# Substitutions in a minibinder designed against ThiS

The target is the sulfur carrier protein ThiS from Bacteroidota.

Target sequence: MTIILNNSPKEIAERATLESIVAAELGSKRNGVAVAVNNTVIPKTQHDSYIVQPNDTILIIKATQGG

Starting binder sequence: SEEISEEEYEEIEEMFKEVKRNVKKQVKKAKAKAKTAEEVEKIKELVLKLVNAVFDDLMDELGINNPKFRKLVKKKAKKLAKEIIDEFFGQ

In silico complex, binder last:
């Protein structure tokens, strides 16, 4: 299914969790991260229960360099 | 440690620069797609929330628990978000 990740279209597995998308982008690192879906910030504790929907707009912001 | 060393302070300053670069990149793209005043206001609100959230997570990940320092970082984060908003949507 297609989503918009950081303003670019991306193909992902159906029923992917938000945690799986964030981990794929950043690795499993503790990096100072904030994630919004469709203009709503999703708390980190909810990433593993949020099921990504087709055409969701996801923004990932991180505070780390080169990481 | 409850006290912040000069090296830790410099690391945090570099992280503000990274967040600034990262958020500005995304705001530029979002502004290009925004067509209504409501969409613009949602972007501004999102910038404030995202910048605050990233620094809360950063301080938690680094084990920074000093409430006065956390308050200072959050104030600086809010100022950063407002600078970005003014740069792209200025009055």
């Amino acid at each position: 299914m297609t989503i918009i990740l950081n303003n670019s279209p991306k193909e992902i597995a159906e029923r992917a969790t938000l945690e799986s998308i964030v981990a794929a982008e950043l690795g499993s690192k503790r990096n100072g991260v904030a994630v919004a879906v469709n203009n709503t910030v999703i708390p980190k504790t909810q990433h593993d229960s949020y099921i990504v929907q087709p055409n969701d707009t996801i923004l990932i912001i991180k505070a780390t360099q080169g990481g | 440690s409850e006290e912040i060393s000069e090296e830790e302070y410099e690391e945090i300053e570099e992280m503000f620069k990274e967040v600034k670069r990262n958020v500005k990149k995304q705001v530029k793209k979002a502004k290009a797609k925004a067509k209504t005043a409501e969409e613009v206001e949602k972007i501004k609100e999102l910038v404030l929330k995202l910048v605050n959230a990233v620094f809360d997570d950063l301080m938690d990940e680094l084990g920074i628990n000093n409430p006065k320092f956390r308050k200072l970082v959050k104030k600086k984060a809010k100022k950063l978000a407002k600078e970005i908003i003014d740069e792209f949507f200025g009055q």

Every structure and binding outcome described here is computed, not measured.

(1) The starting design is the baseline for E18Y+Q26N. In the binder's first helix, Glu18 lies against target Ala63, Thr64 and Gln65, while Gln26 touches target Asn6, Leu59 and Ile61 and hydrogen-bonds to Asn7. Given these edits, the binder is predicted to bind much as before, and the baseline stays. Tyr18 retains target Thr64 and Gln65, and Asn26 retains Leu59 and bonds to Asn7, which may preserve enough of the original fit.

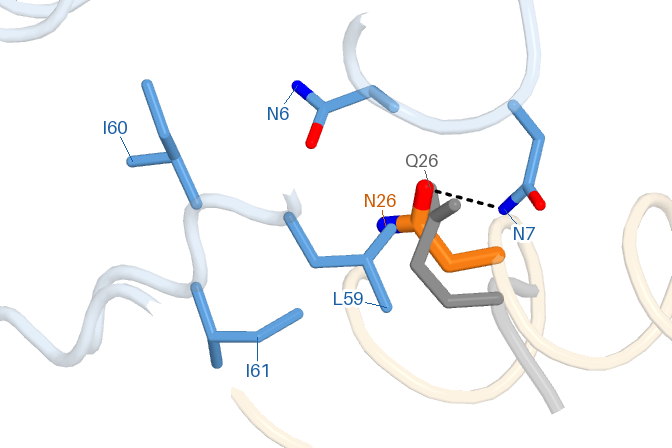
Q26N beside target Asn6, Asn7, Leu59 and Ile61, with the old side chain gray, the new one orange and target residues blue. Throughout, dashed lines are the polar contacts of just the one model drawn; some don't hold up in repeat predictions, and the text doesn't count them.

(2) E61L replaces a second-helix glutamate that forms a salt bridge with target Lys44. The edit is predicted to destabilize binding and is dropped. Leu61 rests against target Asn31, and binder Val54 loses target Gly32, Val33 and Lys62. Losing the charge pair probably loosens this part of the helix's grip.

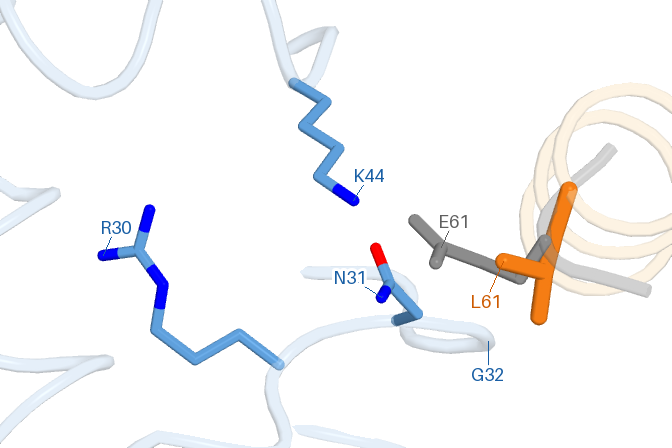
E61L with target Asn31, Gly32 and Lys44.

(3) E18G+K33D alters binder Glu18, which lies along target Ala63 to Gln65, and binder Lys33, which grazes target Asn7. Predicted recognition is poorer than in the baseline. Gly18 only brushes target Ala63, Asp33 makes no lasting contact, and binder Leu50 and Val54 lose some packing. Glycine may both remove surface and weaken the helix, although neither edit is isolated.

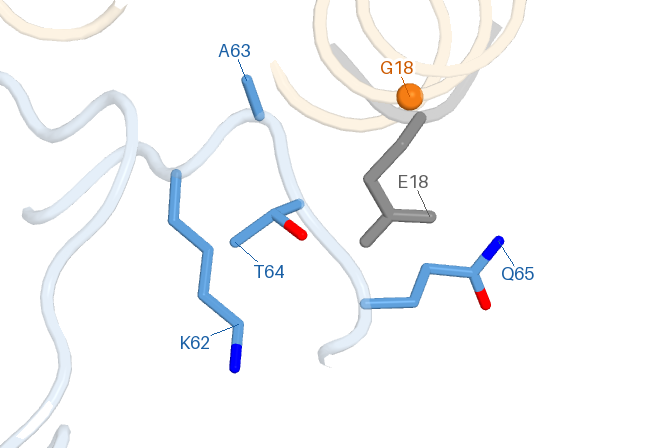
E18G with target Ala63, Thr64 and Gln65.

(4) E14K+N22F changes binder Glu14, which has no stable partner, and Asn22, which skims target Ile60, Ile61 and Lys62. The computed comparison favors the baseline. Phe22 settles on target Ile60 and Ile61 and Lys14 grazes Gln65, but binder Glu18 loses target Ala63 and binder Val54 loses target Val33 and Lys62. The ring may gain its place at the expense of packing elsewhere, though the charge reversal could also matter.

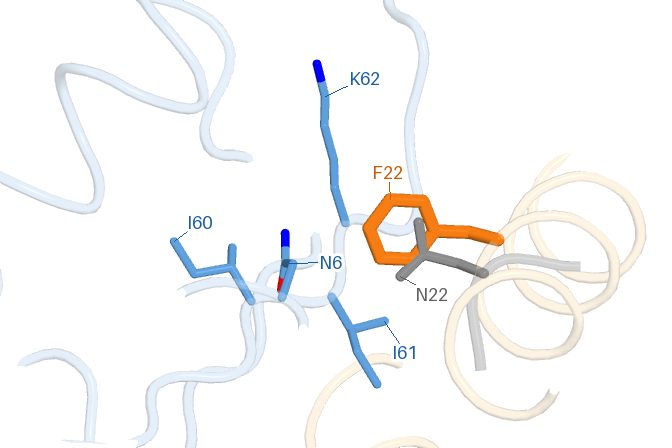
N22F with target Ile60, Ile61 and Lys62.

(5) M15D+N22Q replaces lightly engaged binder residues: Met15, near target Ala63, and Asn22, near target Ile60 to Lys62. The model indicates a stronger interface, and this variant becomes the baseline. Asp15 sits against target Ala63, while Gln22 meets target Ile61 and hydrogen-bonds to the Lys62 backbone. Binder Glu18 and Leu50 give up some contact. The longer amide's reach plausibly helps, but the gain belongs to the pair.

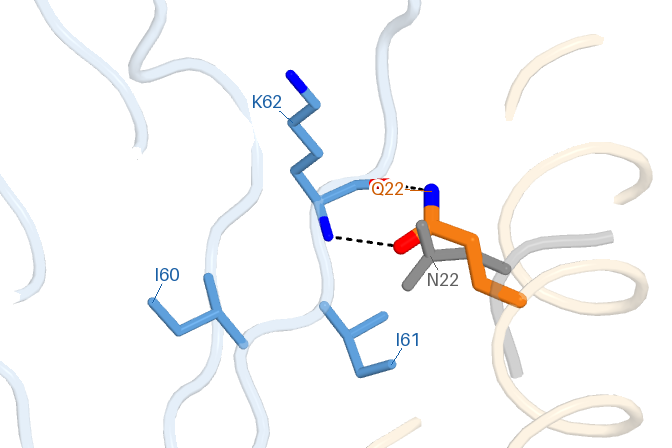
N22Q with target Ile60, Ile61 and Lys62.

(6) D15F+R21I alters binder Asp15, on target Ala63, and binder Arg21, which just reaches target Gln65. If these edits are made, binding is expected to worsen. Phe15 covers target Ala63 and Thor64, and Ile21 has no persistent contact. These small changes do not explain the decline, though the sites may prefer polar side chains.

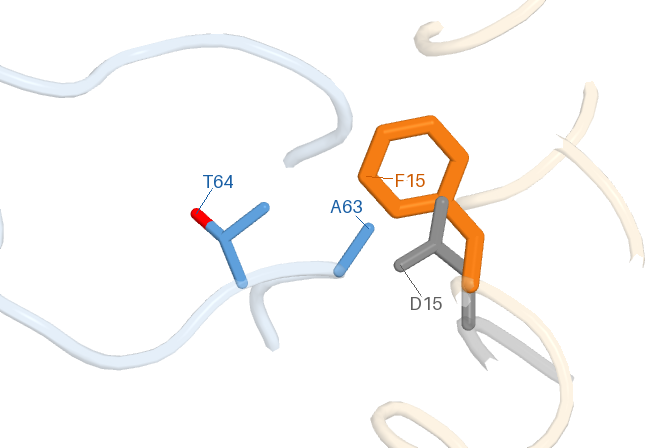
D15F with target Ala63 and Thor64.

(7) E2D+V54A changes binder Glu2, a loop residue without stable target contact, and Val54, which nestles against target Val33, Ala34, Ile61 and Ala63. The predicted effect on binding is destabilizing. Asp2 remains unengaged, and Ala54 only skims target Gly32, Val33 and Ala34. Lost hydrophobic packing is the likelier cause.

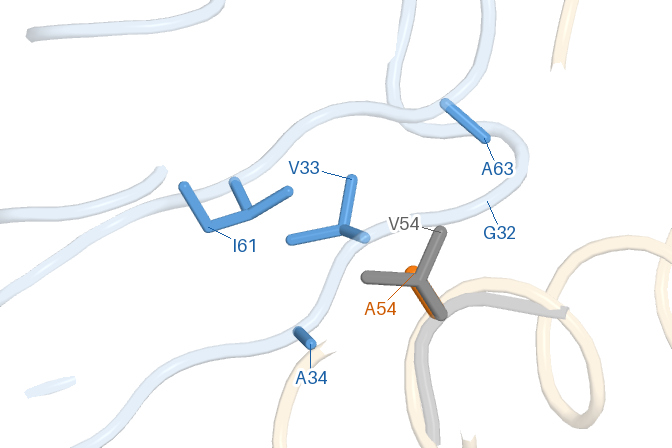
V54A with target Gly32, Val33, Ala34, Ile61 and Ala63.

(8) V54A alone shortens the same valine, seated on target Val33, Ala34, Ile61 and Ala63. Modelled recognition is again poorer than in the baseline. Ala54 makes the same glancing contacts, and although binder Asp15 gains target Thor64, this edit suffices for a loss. Alanine appears too small to fill the site.

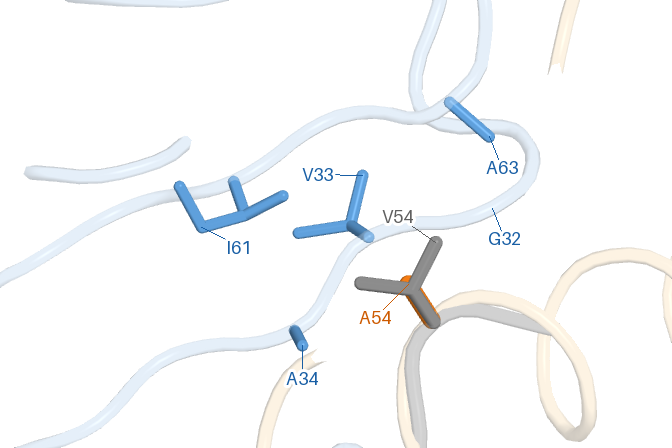
V54A beside target Val33, Ala34, Ile61 and Ala63.

(9) E2D alone shortens the binder's unengaged loop glutamate. In predicted binding, variant and baseline roughly tie, so the baseline stays. Asp2 also finds no steady partner, consistent with V54A causing the loss in variant 7.

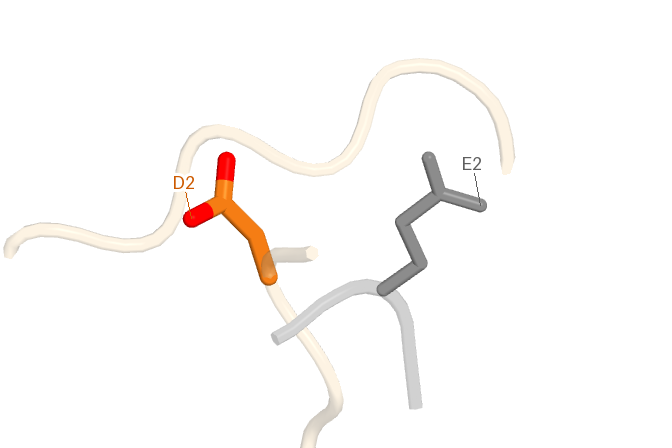
E2D, with no target residue near enough to be drawn.

(10) Q26V+L50D replaces binder Gln26, which bonds to target Asn7 and touches Leu59, and binder Leu50, which lies on target Ala34, Val41 and Ile61. The model indicates a greatly weakened interface. The binder cannot be placed reliably, so no new contacts can be described. Burying a carboxylate against a hydrophobic patch is probably costly, though Q26V may contribute.

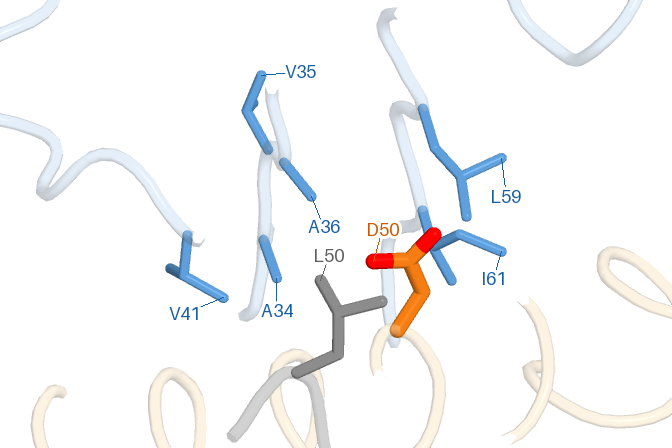
L50D with target Ala34, Val41, Leu59 and Ile61.

(11) V54S+E61S alters binder Val54, on target Val33, Ala34, Ile61 and Ala63, and binder Glu61, which touches target Asn31 and pairs with Lys44. With these edits, the binder is expected to bind worse. Ser54 hydrogen-bonds to the target's Gly32 backbone, and Ser61 keeps only the Asn31 contact. The new bond apparently cannot repay the loss of both nonpolar packing and the salt bridge.

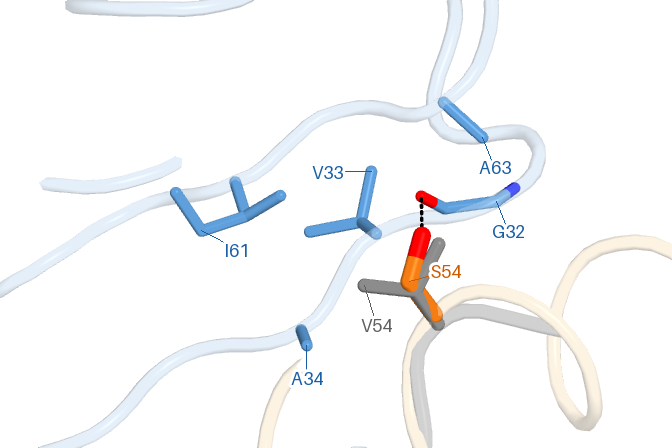
V54S with target Gly32, Val33, Ile61 and Ala63.

(12) K49R+V54A changes binder Lys49, which grazes target Val41, and binder Val54, on target Val33, Ala34, Ile61 and Ala63. Given this pair, the binder is predicted to bind less well. Arg49 still only grazes Val41, and Ala54 is again loosely engaged, so arginine seems to offer nothing that replaces the valine's packing.

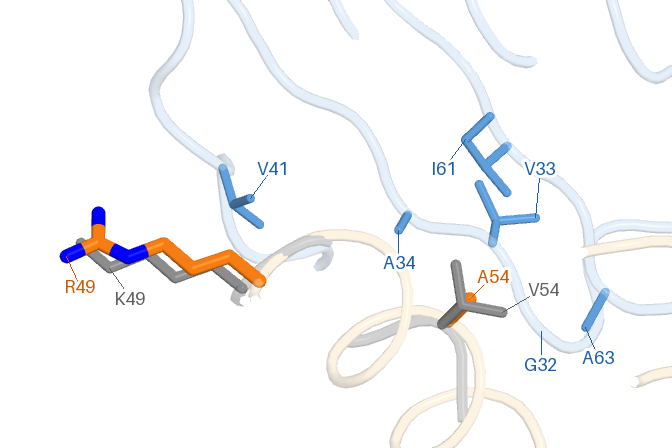
K49R+V54A with target Val33, Ala34, Val41 and Ile61.

(13) D15N+A53R alters binder Asp15, on target Ala63, and binder Ala53, which skims target Val33, Ala34 and Val41. The computed verdict is about neutral, and neither edit is kept. Asn15 adds hydrogen bonds to target Thor64, and Arg53 lies against target Ala34 and Val41. Losses may offset these gains: binder Val19 leaves target Ala63, binder Leu50 leaves target Ile61, and binder Asp57 loses its bond to target Gly32.

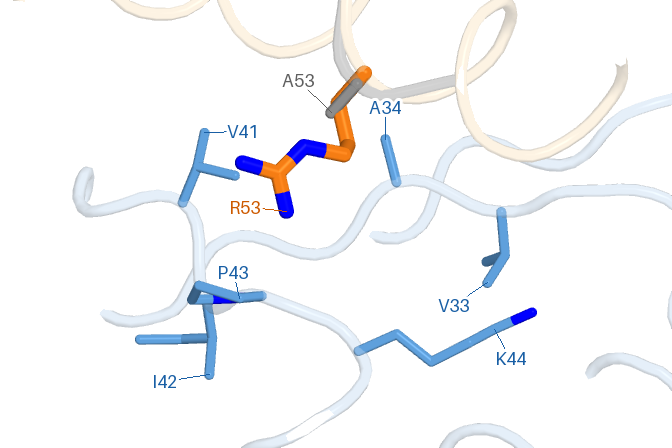
A53R with target Val33, Ala34, Val41 and Lys44.

(14) E18Q+D57P changes binder Glu18, now on target Gln65, and binder Asp57, which hydrogen-bonds to the target backbone at Gly32 and Val33 and pairs with Lys44. Predicted recognition is far poorer than in the baseline. Gln18 keeps its contact, but Pro57 merely brushes target Gly32 and Val33, and binder Leu58 loses target Asn31. Proline is the likelier cause, since it removes these polar interactions and can distort a helix.

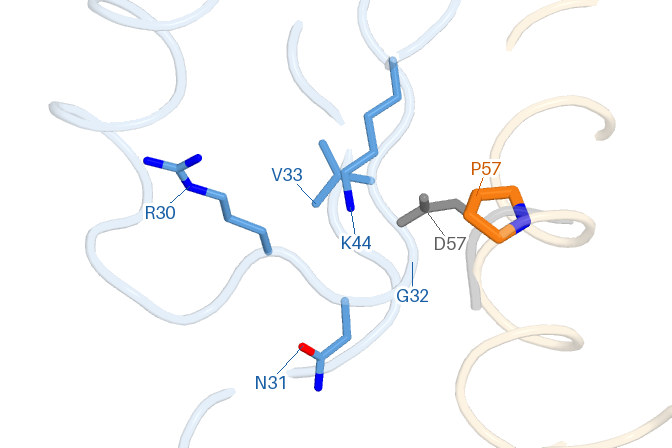
D57P with target Gly32, Val33 and Lys44.

(15) V54F enlarges the binder side chain resting on target Val33, Ala34, Ile61 and Ala63. The predicted advantage goes to the variant, which becomes the baseline. Phe54 spans target Gly32, Val33, Ile61, Lys62 and Ala63. Binder Val19 shifts from target Ala63 to Ile61, and binder Asp57 loses its bond to target Gly32. The ring probably fills the space between these target segments better than valine, in keeping with the losses seen with alanine and serine.

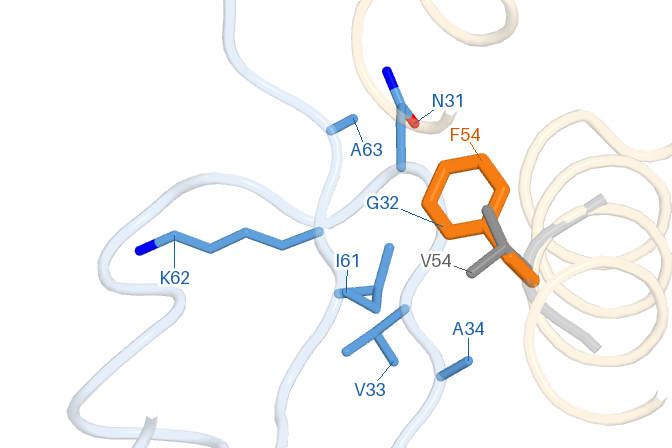
V54F with target Gly32, Val33, Ile61, Lys62 and Ala63.

(16) E11Q+L50R alters binder Glu11, in faint contact with target Asn31, Ala63 and Gln65, and binder Leu50, on target Ala34, Val41 and Ile61. The modelled interface is much weaker. The binder docks differently, with Gln11 on target Lys62 and Arg50 just reaching target Asn39. Together with variant 10, this suggests that the patch rejects charge of either sign, although neither Leu50 edit is tested alone.

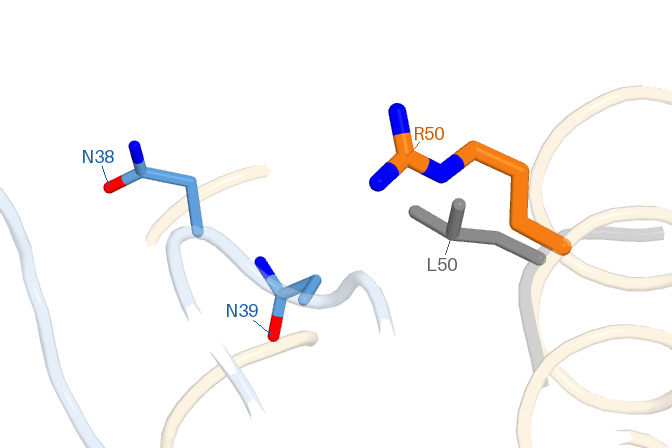
L50R with target Asn38 and Asn39, the old binder superimposed on the new pose.

(17) E3Y+Q26H changes binder Glu3, a loop residue with no steady partner, and Gln26, which bonds to target Asn7 and touches Leu59. If both edits are made, binding is predicted to improve, and they are carried forward. Tyr3 stays unengaged, His26 keeps target Leu59 without the Asn7 bond, and binder Leu50 now reaches Leu59 too. Closer packing there may help, but the contacts do not establish which edit matters.

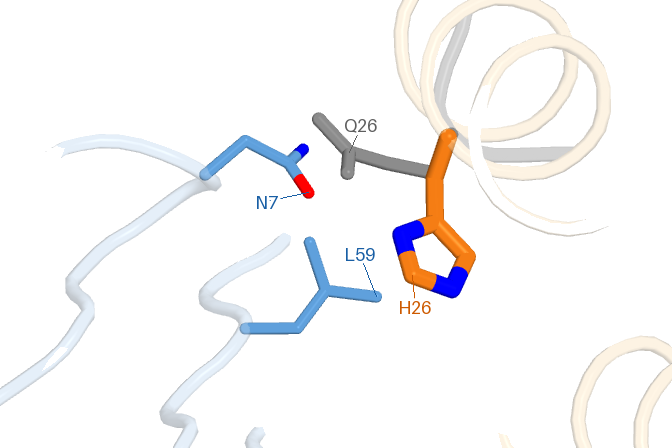
Q26H with target Asn7 and Leu59.

(18) F54A replaces the binder ring lying across target Gly32, Val33 and Ile61 to Ala63. Given this edit, the binder is expected to bind far worse. Ala54 only skims target Gly32 to Ala34, and binder Asp15 loses a hydrogen bond to the target's Thor64 backbone. New contacts from binder Glu18 and Val19 apparently cannot make up for the vacated space.

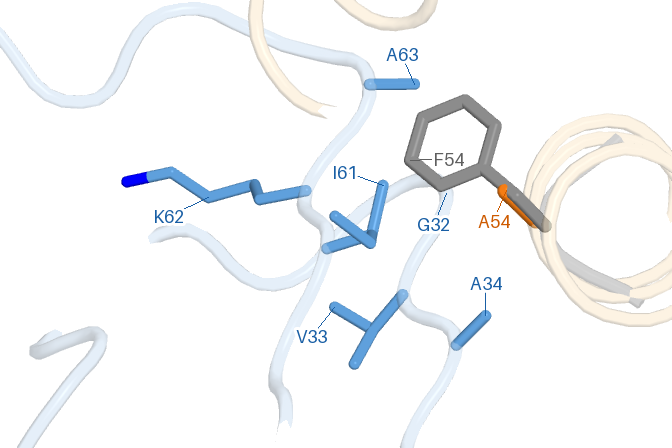
F54A with target Gly32, Val33, Ile61, Lys62 and Ala63.

The best design overall is variant 17, which carries E3Y+M15D+N22Q+Q26H+V54F. Its interface is modelled with confidence, and it is predicted to bind far better than the starting design.

Final sequence: SEYISEEEYEEIEEDFKEVKRQVKKHVKKAKAKAKTAEEVEKIKELVLKLVNAFFDDLMDELGINNPKFRKLVKKKAKKLAKEIIDEFFGQ

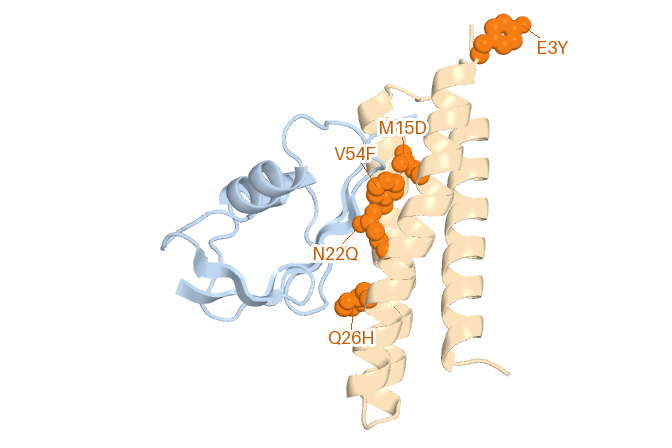
The whole final complex, with the target pale blue, the binder pale orange and side chains that differ from the start as orange spheres.

The predictions favor a hydrophobic center on the binder's second helix. Position 50 suits leucine, lying on target Ala34, Val35, Val41, Leu59 and Ile61. Position 54 suits a large nonpolar side chain, and phenylalanine there is the only improvement traced to a single edit. Beside this center, acidic residues at binder positions 57 and 61 pair with target Lys44, with Asp57 also bonding to the target's Val33 backbone.

On the first helix, the favored design places Val19 and Val23 against target Ile61, polar Asp15 and Gln22 at the target's Thor64 and Lys62 backbone, and His26 on target Leu59, although the evidence for the edited positions comes from paired changes. The predictions argue against small residues at binder position 54 and loss of the acid at 61. With less certainty about the individual edits, they also disfavor charge at 50, proline at 57, glycine at 18 and phenylalanine at 15 or 22.